The target was a secretion system C-terminal sorting domain-containing protein from Bergeyella zoohelcum, with the sequence: MGGSLAAQFHAESFVPKEEVIIAYKNASRDVLVVKTTQQSMKIKSIAIFDILGTQVAQFSTNTNSMEIDLSRLRNGKYLMSYSLNDNTQKVKQIIKQ

The starting design was a 63-residue helical minibinder: SLPALLRRMLRELERKGPTQIDEFAFIWLYITQRSRSDPSITEALLRRMLTDAFDRFVREMLQ

A model of the two together, with the target as the first chain:
């Protein structure tokens, strides 16, 4: 499920295996929307790091969806570390442009 | 530089499989976080650790 999420639905089973999807709310890419793919999955935490490992944002929550303001970040690649209510921890690459 | 190293590794992962980028990003973050908490890890050592981890990831996860 690397590139475009829409392009990948047919390449996998009819039920997506991704736990979380990411979208940008606007063309400037200043607001990131993070959503779980199932109602029973809640986001417990999100931490955003630059590629050198410096933490630039951190949030605690218990929701299926949240919005993250990236407007203060310099353009570039970032790593979003997140945990879900089943105690899984994963990372997604995000790009601020 | 570390950004250039990461970009090169991601290009190779795209050729192997586009879904592995996020899995390697987890390993990258783990190693860089460890290096930030350990001042004895020099940039040269960090680059070796990241390169070794990448080579292992490609061998194990993509075969």
């Amino acid at each position: 499920m690397g590139g475009s999420l829409a392009a990948q639905f047919h390449a996998e089973s009819f039920v997506p295996k991704e736990e979380v999807i990411i979208a940008y709310k606007n063309a400037s890419r200043d607001v990131l929307v993070v959503k779980t793919t199932q109602q029973s999955m809640k986001i417990k935490s999100i931490a955003i790091f630059d590629i050198l490992g410096t933490q630039v944002a951190q949030f605690s929550t218990n929701t299926n969806s949240m919005e993250i303001d990236l407007s203060r970040l310099r353009n570039g690649k970032y790593l979003m570390s997140y945990s879900l209510n089943d105690n899984t921890q994963k990372v997604k690459q995000i790009i601020k442009q | 530089s570390l950004p250039a190293l990461l970009r090169r590794m991601l290009r190779e992962l795209e050729r192997k499989g586009p879904t592995q980028i996020d899995e390697f990003a987890f390993i990258w973050l783990y190693i860089t976080q460890r290096s930030r908490s350990d001042p004895s890890i020099t940039e040269a050592l960090l680059r070796r650790m990241l390169t070794d981890a990448f080579d292992r990831f490609v061998r194990e996860m993509l075969q």

The site combined target strands, bearing nonpolar F49, L79 and V91 and polar K77, K92 and Q93, with a loop that included I51, L52, G53 and T54. From the binder's first helix, L2, P3, L6 and L10 lay against target I51, L52 and K77. From its second, D22, F26 and L29 met the strands, while W28, Q33 and R36 hydrogen-bonded to the loop. All structures and outcomes were computed rather than measured, with each effect judged by comparing how a structure predictor rated the interfaces.

## Variant 1

The binder change L29->F, in the second helix, was expected to hurt. Leucine had rested on target F49 and L79, and phenylalanine reached S81 and V91 as well. The wider contact did not explain the loss, and the starting design remained the current lead.

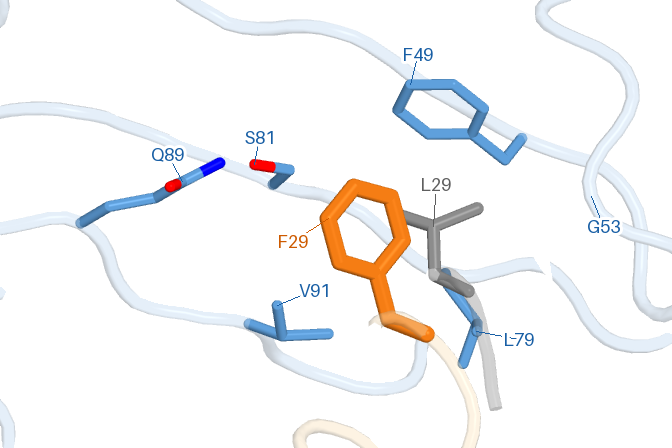
L29->F, with the old side chain gray, the new one orange, and target residues including F49, L79, S81 and V91 blue. Throughout, dashed lines are the polar contacts of just the one model drawn; the text goes by what most predictions agree on, which may be fewer bonds.

## Variant 2

Together, F26->V and Q33->S gave a far poorer predicted binder. F26 had covered target K90 and V91, while Q33 had touched target F49 and hydrogen-bonded to the G53 backbone. Shortening both may have removed too much support, but the variant could not be placed reliably, and neither change was isolated.

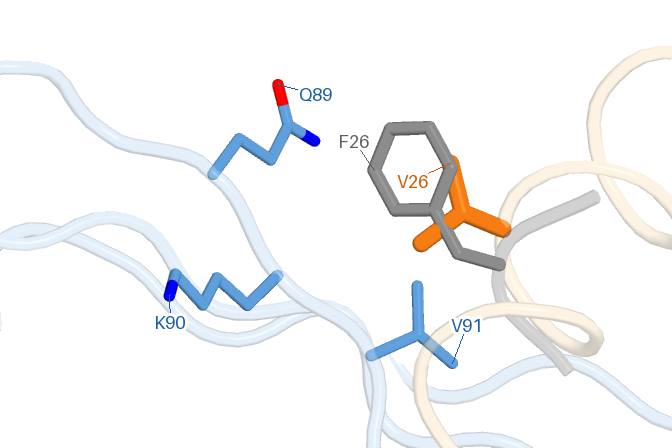
F26->V beside target Q89, K90 and V91.

## Variant 3

The combination of P18->T, L29->F and R36->H was expected to hurt severely, and no dependable binding geometry emerged. Binder P18, in a loop, had lacked a steady contact, whereas R36 had lain along target G53 and hydrogen-bonded to T54. The shorter histidine may have compounded the cost of F29, although the loop change could also have contributed.

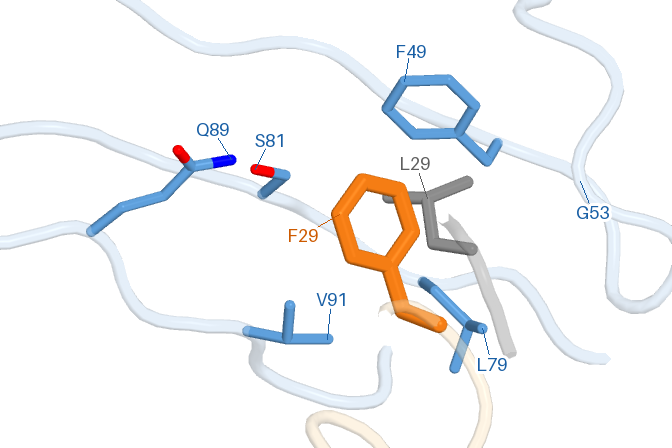
L29->F among target residues including F49, L79 and V91.

## Variant 4

R7->D, in the first helix, produced a far better predicted binder and became the current lead. Arginine had only grazed target K77, whereas aspartate formed a salt bridge with it. Replacing a like charge with an opposite one probably accounted for the gain. Elsewhere, binder W28 gained contact with target L79, and binder Q33 lost its backbone hydrogen bond.

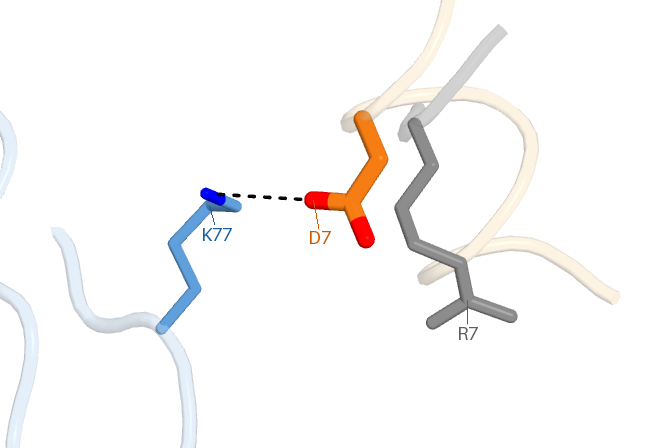
R7->D beside target K77.

## Variant 5

F26->R left predicted binding about the same and was not kept. The ring had spanned target Q89, K90 and V91; arginine still touched V91 and hydrogen-bonded to the Q89 backbone. That bond may have offset the reduced packing, which included loss of the contact between binder W28 and target L79.

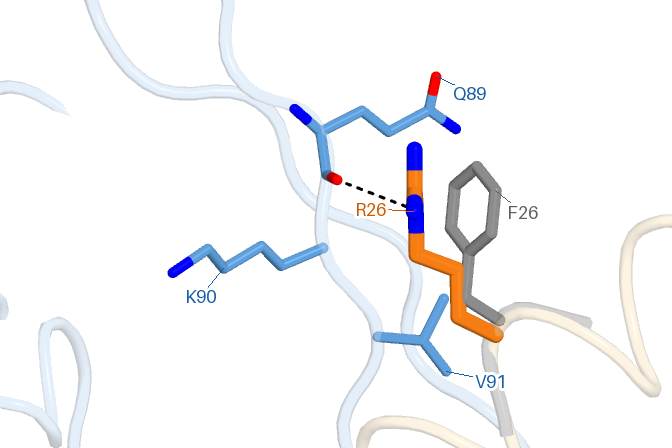
F26->R beside target Q89, K90 and V91.

## Variant 6

L10->F, Q33->R and S37->R were jointly expected to make little difference, so the current lead stood. Binder position 10 exchanged target K77 for Q93. R33 kept the contact with target F49 and added packing and a backbone hydrogen bond at G53, while position 37 had no lasting contact with either side chain.

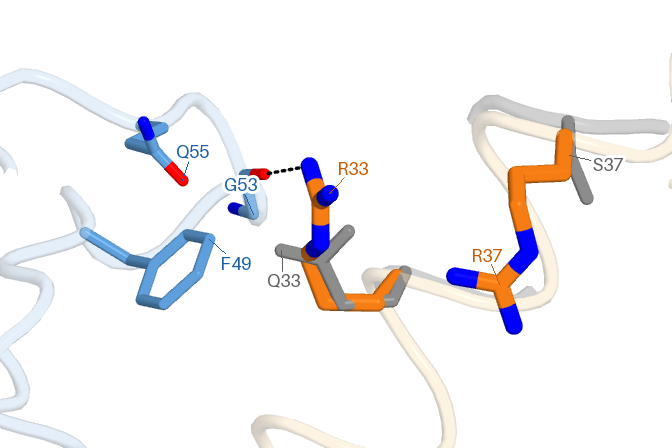
Q33->R and S37->R with target F49, G53 and Q55.

## Variant 7

Pairing L6->Y with F26->A was expected to help, and both were carried forward. Tyrosine preserved leucine's contacts with target I51 and K77 and also hydrogen-bonded to Q93, while alanine retained only target V91. Binder P3, I21 and W28 gained contacts too. A ring tipped with a hydroxyl plausibly suited this partly polar patch, but the two contributions were not separated.

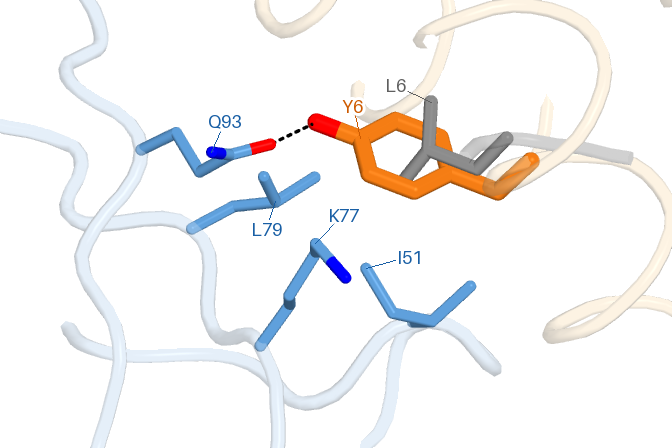
L6->Y with target I51, K77, L79 and Q93.

## Variant 8

With Y30->R and A44->R, predicted binding was essentially unchanged, and neither was retained. These positions, in the second and third helices, had no steady hold on the target before or after, which probably explained their tolerance of added charge. Binder P3 lost contact with target I51 at no evident cost.

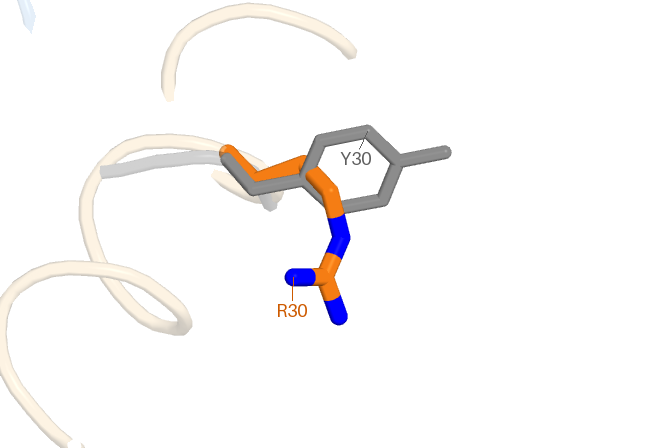
Y30->R, with no target residue near enough to be drawn.

## Variant 9

Y6->E, D22->L and A25->V made a much poorer predicted binder, whose placement was uncertain. D22 had formed a salt bridge with target K92 and a hydrogen bond to the Q93 backbone, neither possible for a leucine side chain. Glutamate removed the ring lying on target I51, and valine added bulk where A25 had skimmed target L79 and V91. Any of these could have contributed.

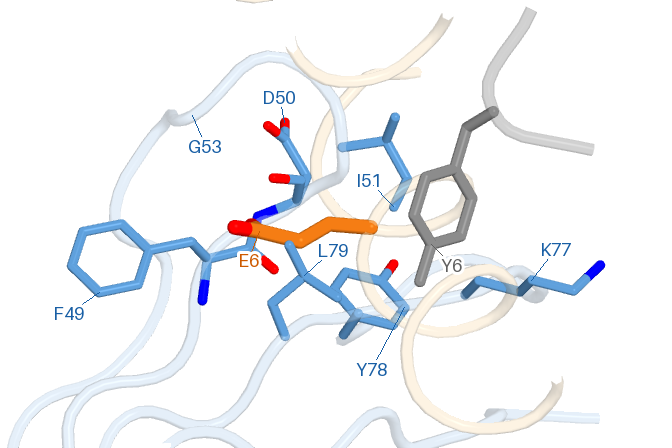
Y6->E, laid onto the earlier design's pose, near target I51, K77 and L79.

## Variant 10

D22->E with L29->F was expected neither to help nor to hurt, and the pair was not adopted. Glutamate kept the salt bridge to target K92 and stayed near the like-charged E18, but lost the bond to Q93. F29 extended from target F49 to S81 and V91. The contacts did not show why phenylalanine was tolerated here but not in the starting design.

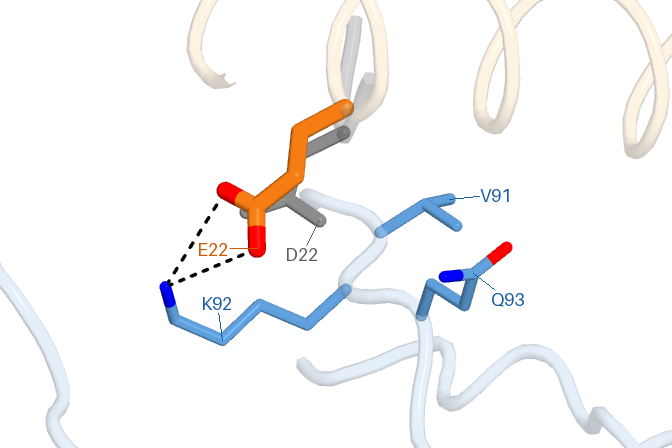
D22->E beside target V91, K92 and Q93.

## Variant 11

P18->I, T32->V and Q33->R yielded a better predicted binder, and all three entered the current lead. Threonine had only brushed the target loop, whereas valine settled against its L52. R33 kept glutamine's interactions with target F49 and the G53 backbone while adding packing on G53; binder position 18 still made no steady contact. The nonpolar match of valine and leucine was a plausible source of the gain, though untested alone.

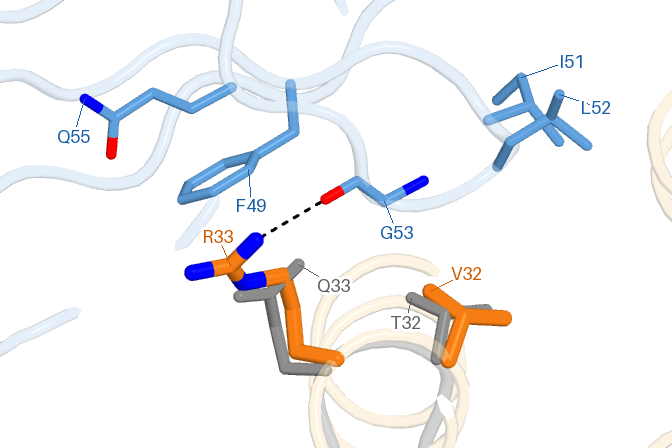
Q33->R and T32->V with target F49, I51, L52, G53 and Q55.

## Variant 12

On its own, L10->F had little predicted effect and was not kept. Phenylalanine gave up leucine's contact with target K77 and scarcely reached Q93, while binder Y6 gained target L79 and binder W28 lost its packing on target I51. The contact at position 10 thus appeared dispensable.

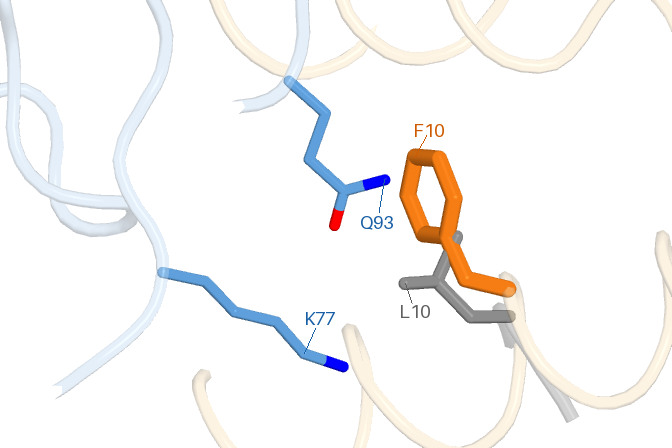
L10->F with target K77 and Q93.

## Variant 13

D52->E, in the binder's third helix, was predicted to be neutral, leaving the current lead in place. The change conserved the charge, and neither side chain engaged the target consistently.

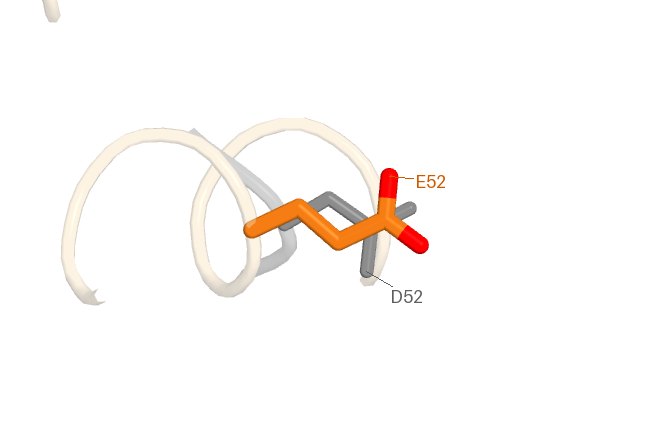
D52->E, with no target residue close enough to be shown.

## Variant 14

A variant carrying D22->N, W28->F and Y30->R roughly matched the current lead in predicted binding and did not replace it. Asparagine kept the hydrogen bond to target Q93, losing both the K92 salt bridge and the like-charge pairing with E18, effects that may have cancelled. F28 touched target I51 without tryptophan's hydrogen bond, while binder R36 gained one to the target L52 backbone. Position 30 remained uninvolved.

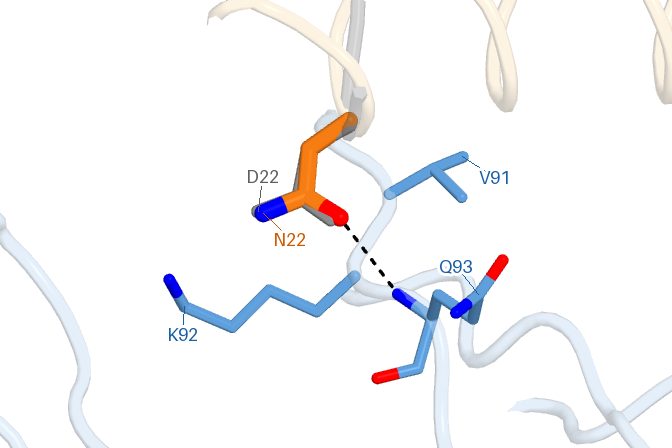
D22->N beside target V91, K92 and Q93.

## Variant 15

Y30->R and R33->Q were expected to change little and were not carried forward. Glutamine held target F49 but released G53, whose backbone bonded to binder R36 instead; position 30 again had no steady partner. This suggested that R33 was not essential to the gain in variant 11.

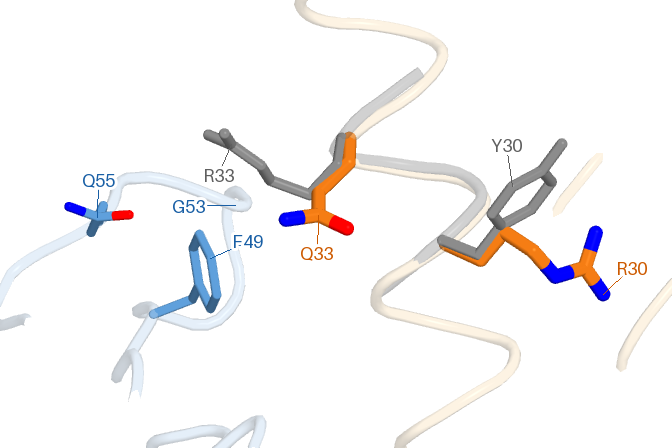
R33->Q and Y30->R with target F49, G53 and Q55.

## Variant 16

Combining Y6->V, V32->L and R33->L was expected to hurt greatly. V6 kept none of tyrosine's contacts with target I51, K77 and Q93. L32 spread further over the target loop, but L33 lost the hydrogen bond to target G53, and binder W28 lost its own to target I51. Extra nonpolar contact apparently could not repay these losses, although no single change could be blamed.

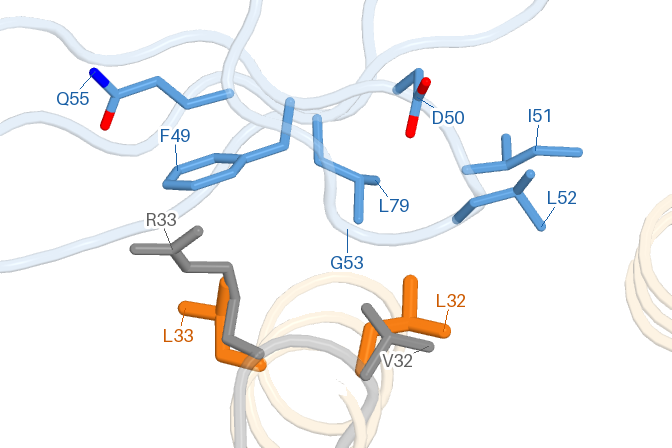
V32->L and R33->L among target residues including F49, I51, L52 and G53.

## The resulting design

Variant 11 was the best overall and a far better predicted binder than the start. It carried L6->Y, R7->D, P18->I, F26->A, T32->V and Q33->R, giving the sequence: SLPALYDRMLRELERKGITQIDEFAAIWLYIVRRSRSDPSITEALLRRMLTDAFDRFVREMLQ

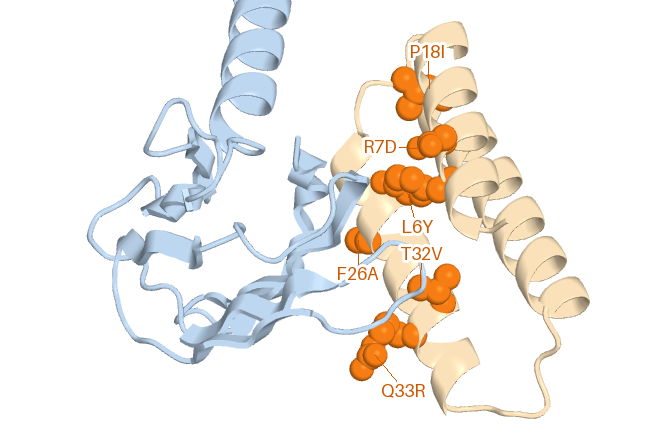
The final complex, with the target pale blue, the binder pale orange and side chains that differ from the start as orange spheres.

The predictions favored a binder whose first two helices covered the target's nonpolar residues while pairing with the polar groups around them. The clearest preference was for aspartate over arginine at binder position 7, facing target K77. Evidence from combined changes also favored tyrosine at 6, spanning target I51, K77 and Q93, and valine at 32, against target L52. Leucine was the safer choice at 29, over target F49 and L79, where phenylalanine added contact without predicted benefit.

Polar side chains suited binder position 22, beside target K92 and Q93, where aspartate, glutamate and asparagine were all accepted. Along the target loop, the favored designs had an aromatic residue at 28, glutamine or arginine at 33, and arginine at 36. Binder positions 10, 30, 37, 44 and 52 tolerated the changes tried, and 26 accepted arginine or, alongside Y6, alanine. The predictions argued against positive charge facing target K77, and against combinations that removed the ring at 6, put leucine at 22 or 33, or shortened the long hydrogen-bonding side chains at 33 and 36 to serine and histidine, respectively.